# An antibody Fv against an NtrC family response regulator

A binder at this site had to cover greasy helical side chains interspersed with carboxylates, which are costly to bury without a partner. The target was a DNA-binding NtrC family response regulator from Edaphobacter, possibly just one domain of it. All structures and effects on binding described here came from prediction, and none from experiment.

Target sequence: MLGSQKPKVLIVDDERVITDTLVTIFSNSGYEARGGYSAEEAVAIVESAEWCPQLAIIDVCLPGMNGIDLAVLFRALCPDCHIALFSGQAATGQMLEQAQQDGHSFEIFAKPVHPTELLGVASNKLSPLIADRKDQPASTDPMPQTSC

Starting Fv: VH: QVQLTESGPGLVAPSQSLSITCTVSGFSITKIELHWVRQPPGKGLEWLVVINYNGQPYYNSALKSRLSISKDNSKSQVFLKMNSLQTDDTAMYYCARILRGEYWGQGTTLTVSS VL: DIELTQSPATLSVTPGDSVSLSCRASQSIRYFFHWYQQKSHESPRLLIKYASMLTSGIPSRFSGSGSGTDFTLSINSVETEDFGMYFCQQFEDKYRTFGGGTKLEIK

Predicted complex (target, then binder):
Amino acid sequence: MLGSQKPKVLIVDDERVITDTLVTIFSNSGYEARGGYSAEEAVAIVESAEWCPQLAIIDVCLPGMNGIDLAVLFRALCPDCHIALFSGQAATGQMLEQAQQDGHSFEIFAKPVHPTELLGVASNKLSPLIADRKDQPASTDPMPQTSC
Amino acid sequence: QVQLTESGPGLVAPSQSLSITCTVSGFSITKIELHWVRQPPGKGLEWLVVINYNGQPYYNSALKSRLSISKDNSKSQVFLKMNSLQTDDTAMYYCARILRGEYWGQGTTLTVSS
Amino acid sequence: DIELTQSPATLSVTPGDSVSLSCRASQSIRYFFHWYQQKSHESPRLLIKYASMLTSGIPSRFSGSGSGTDFTLSINSVETEDFGMYFCQQFEDKYRTFGGGTKLEIK
């Protein structure tokens, strides 16, 4: 049993269908899930609500500030937050290499990603914080792949 | 309500040490970094030091031999010490939270004079 | 160390004018960049965070742009309460650097 609160998960993707679907899946799986559709919205969520997630799932290709830059920023904003990136772009490797040269490495997932895989990441990373989870949502549909 | 309040000695003789305290309310300093910044009269802002969420400090490179920072999480206090004071250390000293919502104290004036 | 160079040092303007303030970093700082306003006898106030994000409660006549090394603060139709000092700050590395400031003053 989780003592006082559900583990917090933030989903950031400019594709609203992806974001809303993952928020629903995570919410149905015992998480307090929130969605942002841009880096600016993600920052506003953590700053205005004083709400820091334990896991942030971030699309690399965001309008304005890209998801890798947002992930770097989130390490300063919410230092206990685990970061998972996901991308459908072949060029992501160069951006990740640049971030790694600056001292940042991230776990990345290729789109399309099955939501069960993301739920598995959350269960593994957050297991001390998770209430007893007897029924997880089972979505068999991969998340839609998008370009940036 | 978030509040940062600096307190210090006001007047110190040259070659002595500064010890100033930032007292914090309205948030926990266990997860948020805090900074010290100073401003000499009529001049710009000079960043001095940060103490990160994990207690790791990073000092202004020009001043680091004279600075130390620490915190007491149970008292919600952050402490700045500066050794070997000179007259050009005369300034307003601020503590600040910059990330995850920006807040500054009102500052405390230090005058270094014989 | 990363250095920030603000220009111009002083801007003299009439209320209603639109102005731009520049800040240049000695190396890329990506989006780890803030703009502050400081009026006489006050603590600094954050205007623009992360290069372009307007802080809550700041009038929309303020805007920020840029990334990497070149950053601009724009004020559309300066009002009398806007006069004062403007500082840029970087926080890309573990050492937080301020620029030297731009004074915005009445003509």

Residues are numbered sequentially along each chain, without an antibody numbering scheme. Each trial was compared with the parent sequence, the best design up to that point.

## The light-chain loops and CDR-H3

In trial 1, VH G101->Y + VL Y50->F + VL M53->N was predicted to be severely damaging. VL Y50 had packed against target V43 and L73 and hydrogen-bonded to E47, VL M53 had lain on target E40 and V43, and VH G101 had grazed target E47. The variant could not be placed reliably. A missing hydroxyl, added bulk or a shorter, polar side chain could each have been responsible.

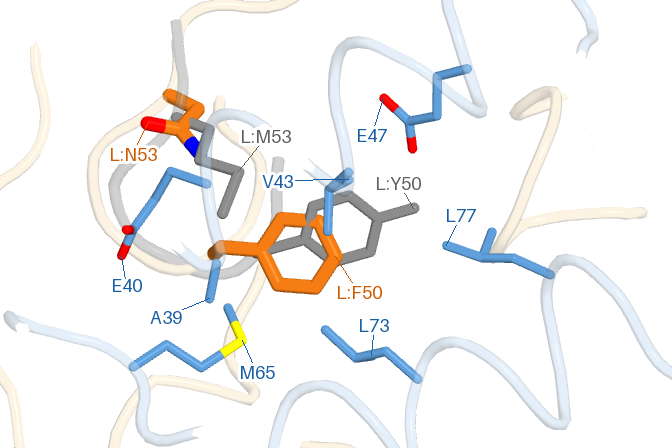
VL Y50->F and VL M53->N, with old side chains in gray, new ones in orange and target residues, including E40, V43, E47 and L73, in blue. Dashes in these pictures mark polar contacts in a single prediction; the discussion ignores those that don't recur across predictions.

Trial 2, VH L99->R, made the modelled interface deteriorate. The leucine in CDR-H3 had rested on target A76 and L77. Arginine traded that packing for a hydrogen bond to the A76 backbone, while neighboring VH R100 lost target C52. A charged group was probably a poor exchange on so nonpolar a patch.

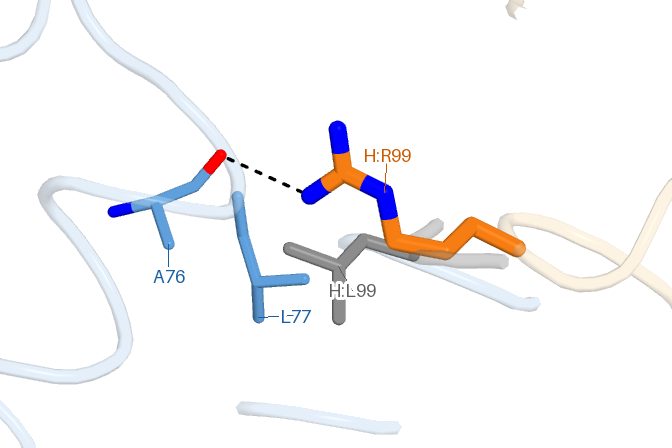
VH L99->R beside target A76 and L77.

With VL F32->P in trial 3, the modelled interface improved. The phenylalanine in CDR-L1 had covered target V72 and L73, whereas proline reached only L73, and VL M53 left target E40 and V43. The gains were in the heavy chain: VH N54 hydrogen-bonded to target D80, VH R97 formed a salt bridge with target E50, and VH R100 packed on target V46. The smaller ring may have let the Fv settle differently. This variant became the parent sequence.

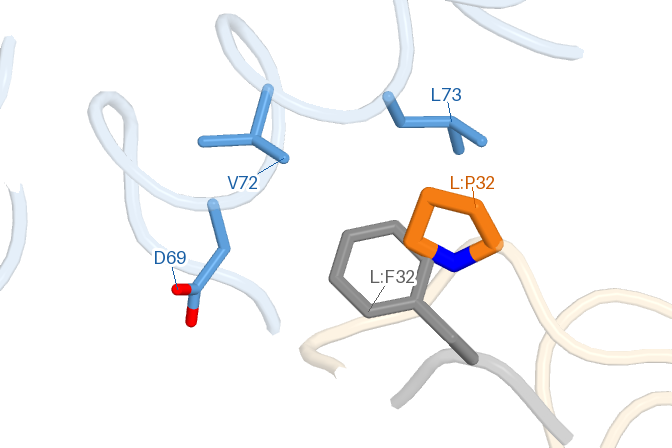
VL F32->P with target D69, V72 and L73.

## The heavy chain and the target loops

Trial 4 combined VH Y53->F + VH R97->I + VL R96->V, and the modelled interface deteriorated sharply. VH Y53 had packed on target P79, VH R97 had paired with target E50, and VL R96 had brushed target A76. None of the replacements held a steady contact. The pose moved, separating VH N54 from target D80 and VH R100 from target V46 and C52. Removing two positive charges opposite an acidic surface was a plausible cause, though no mutation was isolated.

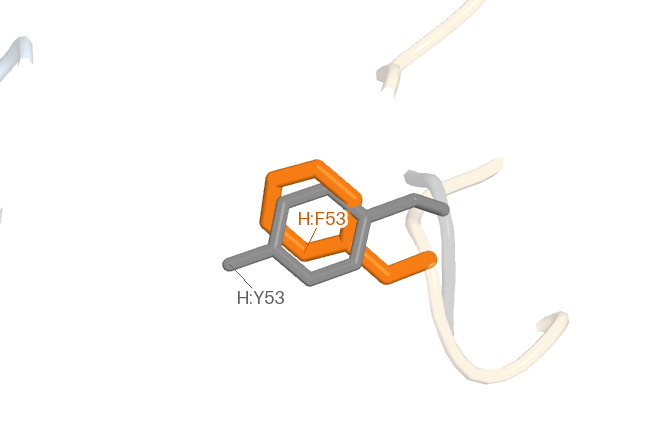
VH Y53->F, with the old binder laid onto the new pose and no target residue near enough to draw.

On its own, VH Y53->K was predicted to be highly damaging in trial 5. Where tyrosine had met target P79, lysine only skimmed D80. The Fv shifted, bringing VL M53 onto target E40, V43 and M65 but undoing the heavy-chain contacts gained in trial 3. A long cation evidently suited this position poorly, despite the nearby aspartate.

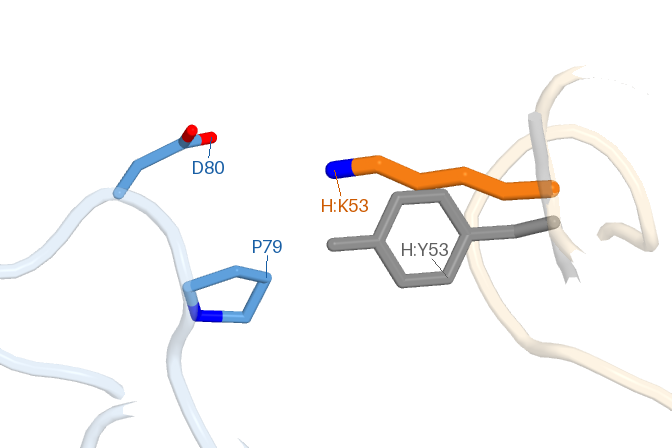
VH Y53->K near target P79 and D80, with the old binder laid onto the new pose.

The modelled interface also deteriorated greatly with VH R100->S in trial 6. Arginine had lain against target V46, C52 and L77 and hydrogen-bonded to the L77 backbone. With serine, no dependable pose emerged, presumably because so short a side chain could supply neither the packing nor the reach.

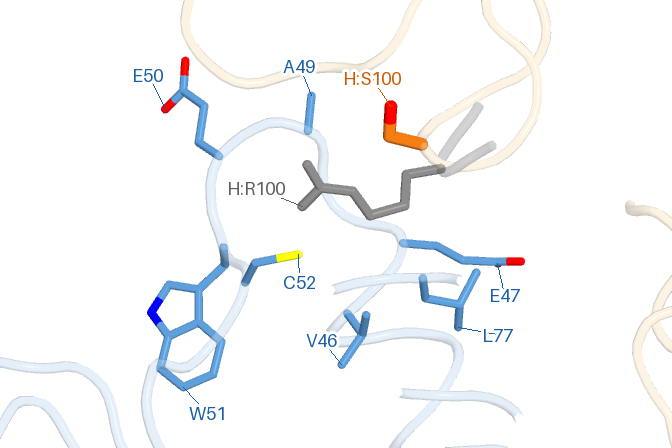
VH R100->S amid target V46, E47, C52 and L77.

## CDR-H3 and the CDR-L1 edge

In trial 7, VH E33->R + VH I98->L + VL Y31->F was predicted to be very damaging. Neither VH position touched the target steadily before or after, and VL F31 kept the tyrosine's packing on target M65 and D69. Yet the pose shifted, breaking the hydrogen bonds from VH N54 to target D80 and from VL E92 to target H104. The mutated residues' own contacts did not explain this.

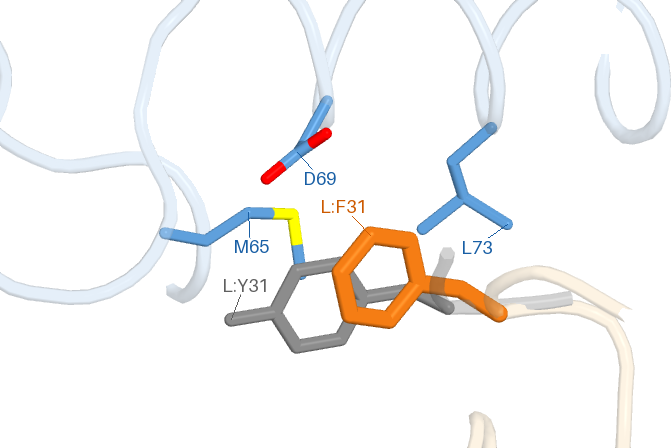
VL Y31->F against target M65, D69 and L73.

Trial 8 repeated VH L99->R, now in the proline-containing parent sequence, and the modelled interface deteriorated steeply. Although leucine here made only glancing contact with target A76 and L77, the arginine variant had no convincing placement at all.

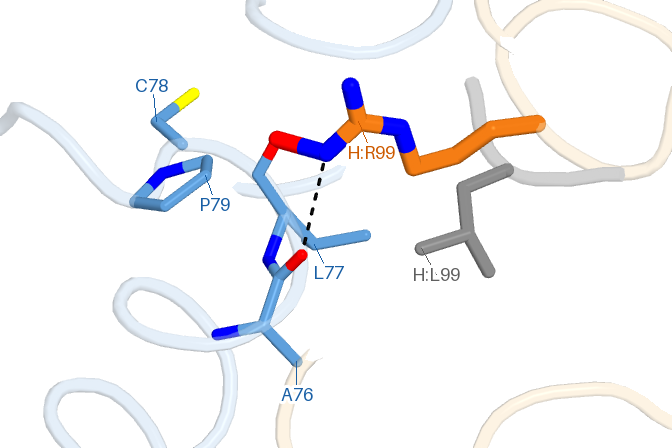
VH L99->R near target A76, L77, C78 and P79.

The milder VH L99->M of trial 9 was likewise predicted to be severely damaging. Replacing the same light contact with target A76 and L77 again left the pose uncertain. Since methionine is uncharged, charge could not be the whole explanation at this position. Leucine's branched shape may have mattered, perhaps in supporting the loop.

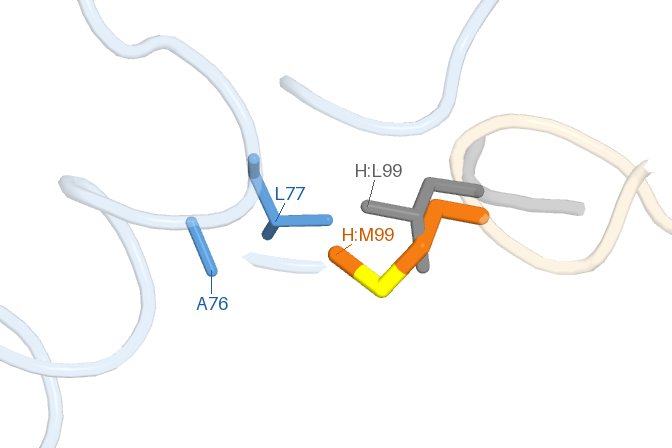
VH L99->M beside target A76 and L77.

For trial 10, VH I98->L + VL R30->E + VL Y31->F, the modelled interface deteriorated badly. VL R30 had formed salt bridges with target D69 and D102 and packed on D69, V72 and A99. Glutamate instead set a negative charge near D102. VL F31 moved from target M65 toward V72, keeping D69, and VH L98 remained without steady contact. In the shifted pose, VL M53 gained packing, but VL P32 lost target L73, and VH N54 and R100 lost target D80 and V46, respectively. Repulsion was a likely contributor, although the other two mutations had also featured in trial 7.

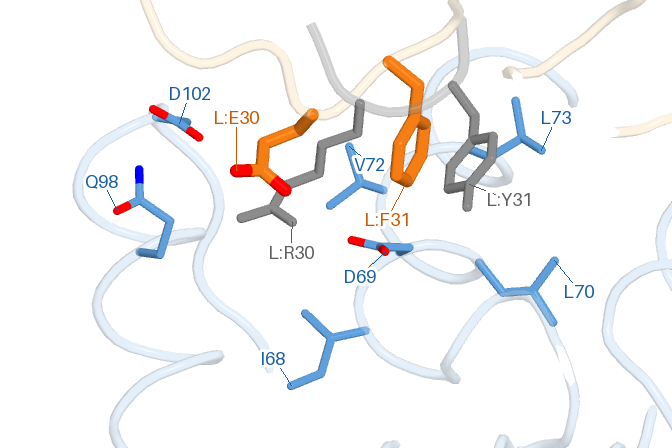
VL R30->E and VL Y31->F facing target D69, V72, L73 and D102.

Trial 11, VL R30->K, preserved the charge but was still predicted to be strongly damaging. Lysine kept target D69 and gave up D102, V72 and A99. Elsewhere, VH Y53 lost target P79 and VL F91 lost target L73. Arginine's broad guanidinium group could apparently span the aspartates in a way that a single ammonium group could not.

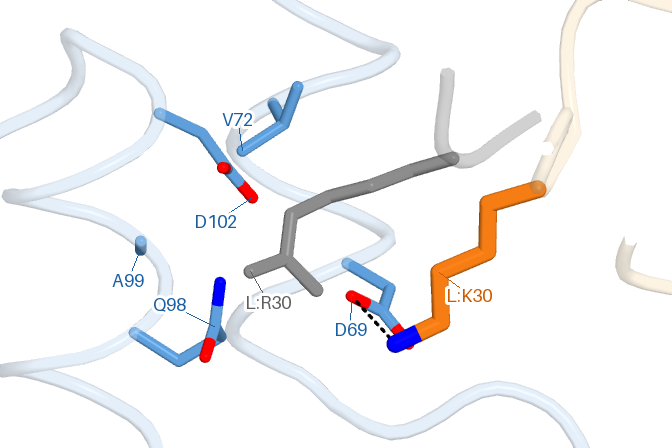
VL R30->K with target D69, V72, A99 and D102.

## Around target V72 and L73

In trial 12, VH Y53->S + VL Y31->V + VL P32->D was predicted to be advantageous. VH S53 gave up the tyrosine's contact with target P79, and VL V31 retained packing on target M65 and D69. VL D32 only skirted target V72, L73 and A76, where proline had packed on L73.

Around them, VH R100 moved its hydrogen bond from the backbone of target L77 to that of V46, losing its V46 packing. VL S28 hydrogen-bonded to target D102, VL Y50 reached target L77, and VH N54 released target D80. Smaller side chains may have allowed a better seating, but no single mutation could be credited. All three entered the parent sequence.

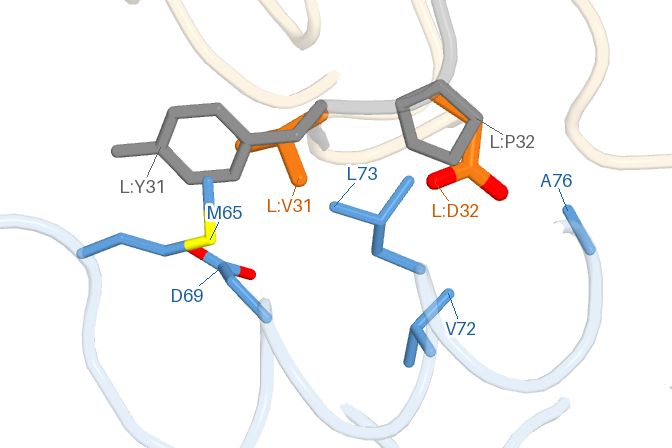
VL Y31->V and VL P32->D beside target M65, D69, V72, L73 and A76.

Trial 13 brought together VH R100->S + VL R30->K + VL Y50->Q, and the modelled interface deteriorated drastically. VH R100 had engaged target V46, C52 and L77, and VL R30 had bridged target D69 and D102. VL Y50 had covered target V43, L73 and L77 while hydrogen-bonding to E47. No trustworthy pose remained. Each arginine mutation had already been harmful alone, so little could be inferred about glutamine.

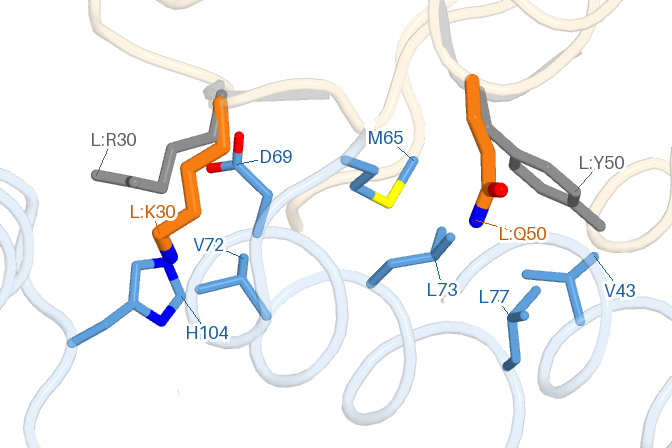
VL R30->K and VL Y50->Q, with the variant laid onto the earlier design's pose near target V43, D69, V72, L73 and L77.

Restoring proline with VL D32->P in trial 14 was predicted to be advantageous. It packed on target V72 and L73, which aspartate had hardly reached. VL V31 gained target L73 and VL E92 packed on target V72 and H104, while VL S28 lost target D102 and VL M53 lost target V43 and M65. A compact nonpolar ring probably suited this patch better than a carboxylate, suggesting that trial 12 had improved in spite of its aspartate. The proline was kept.

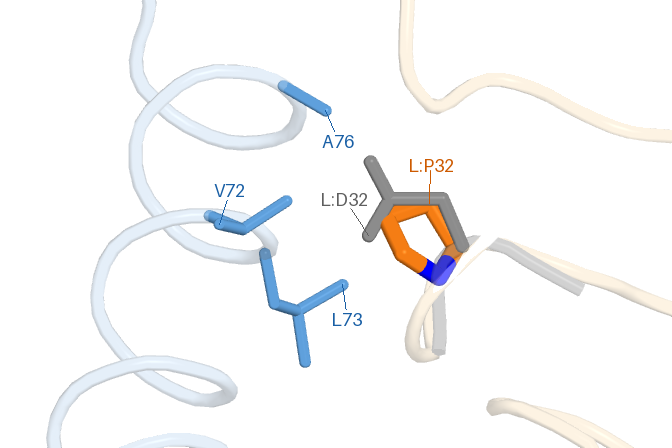
VL D32->P against target V72, L73 and A76.

## The complex as a whole

The trial 14 design was the best overall, with a confidently modelled interface predicted to be far better than the starting one. Its net mutations were VH Y53->S + VL Y31->V + VL F32->P.

Final Fv: VH: QVQLTESGPGLVAPSQSLSITCTVSGFSITKIELHWVRQPPGKGLEWLVVINSNGQPYYNSALKSRLSISKDNSKSQVFLKMNSLQTDDTAMYYCARILRGEYWGQGTTLTVSS VL: DIELTQSPATLSVTPGDSVSLSCRASQSIRVPFHWYQQKSHESPRLLIKYASMLTSGIPSRFSGSGSGTDFTLSINSVETEDFGMYFCQQFEDKYRTFGGGTKLEIK

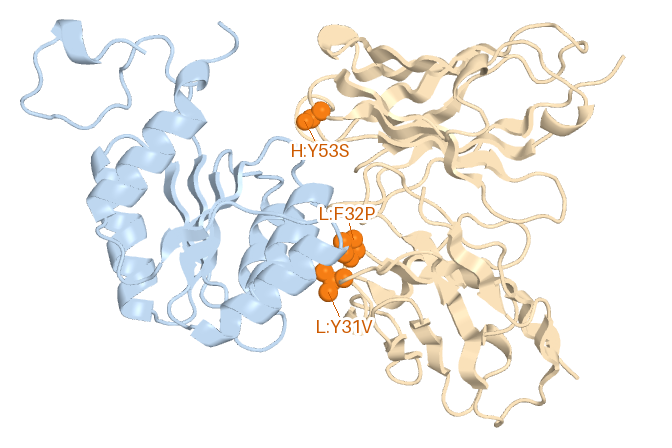
The final complex, with the target in pale blue, the binder in pale orange and side chains that differ from the start as orange spheres.

## What this target wants

The predictions favored arginine at VL 30, spanning target D69 and D102, and at VH 100, packing on target C52 and L77 and hydrogen-bonding to the V46 backbone. They also favored leucine at VH 99 against target L77, and proline over phenylalanine or aspartate at VL 32 against target V72 and L73. Valine at VL 31 and serine at VH 53 were beneficial as a pair, but were never separated.

Other contacts supported the final model without being tested singly. VL Y50 and F91 laid aromatic rings on target L73, and VL Y50 and K49 engaged target E47. VH R97 paired with target E50, VH N54 with target D80, and VL E92 with target H104.

The models argued against shortening either key arginine, even to lysine at VL 30, and against lysine at VH 53 or arginine or methionine at VH 99. Overall, they favored compact nonpolar side chains over the hydrophobic patch and precisely placed charges around it, since simply offering a positive charge to this acidic surface was not enough.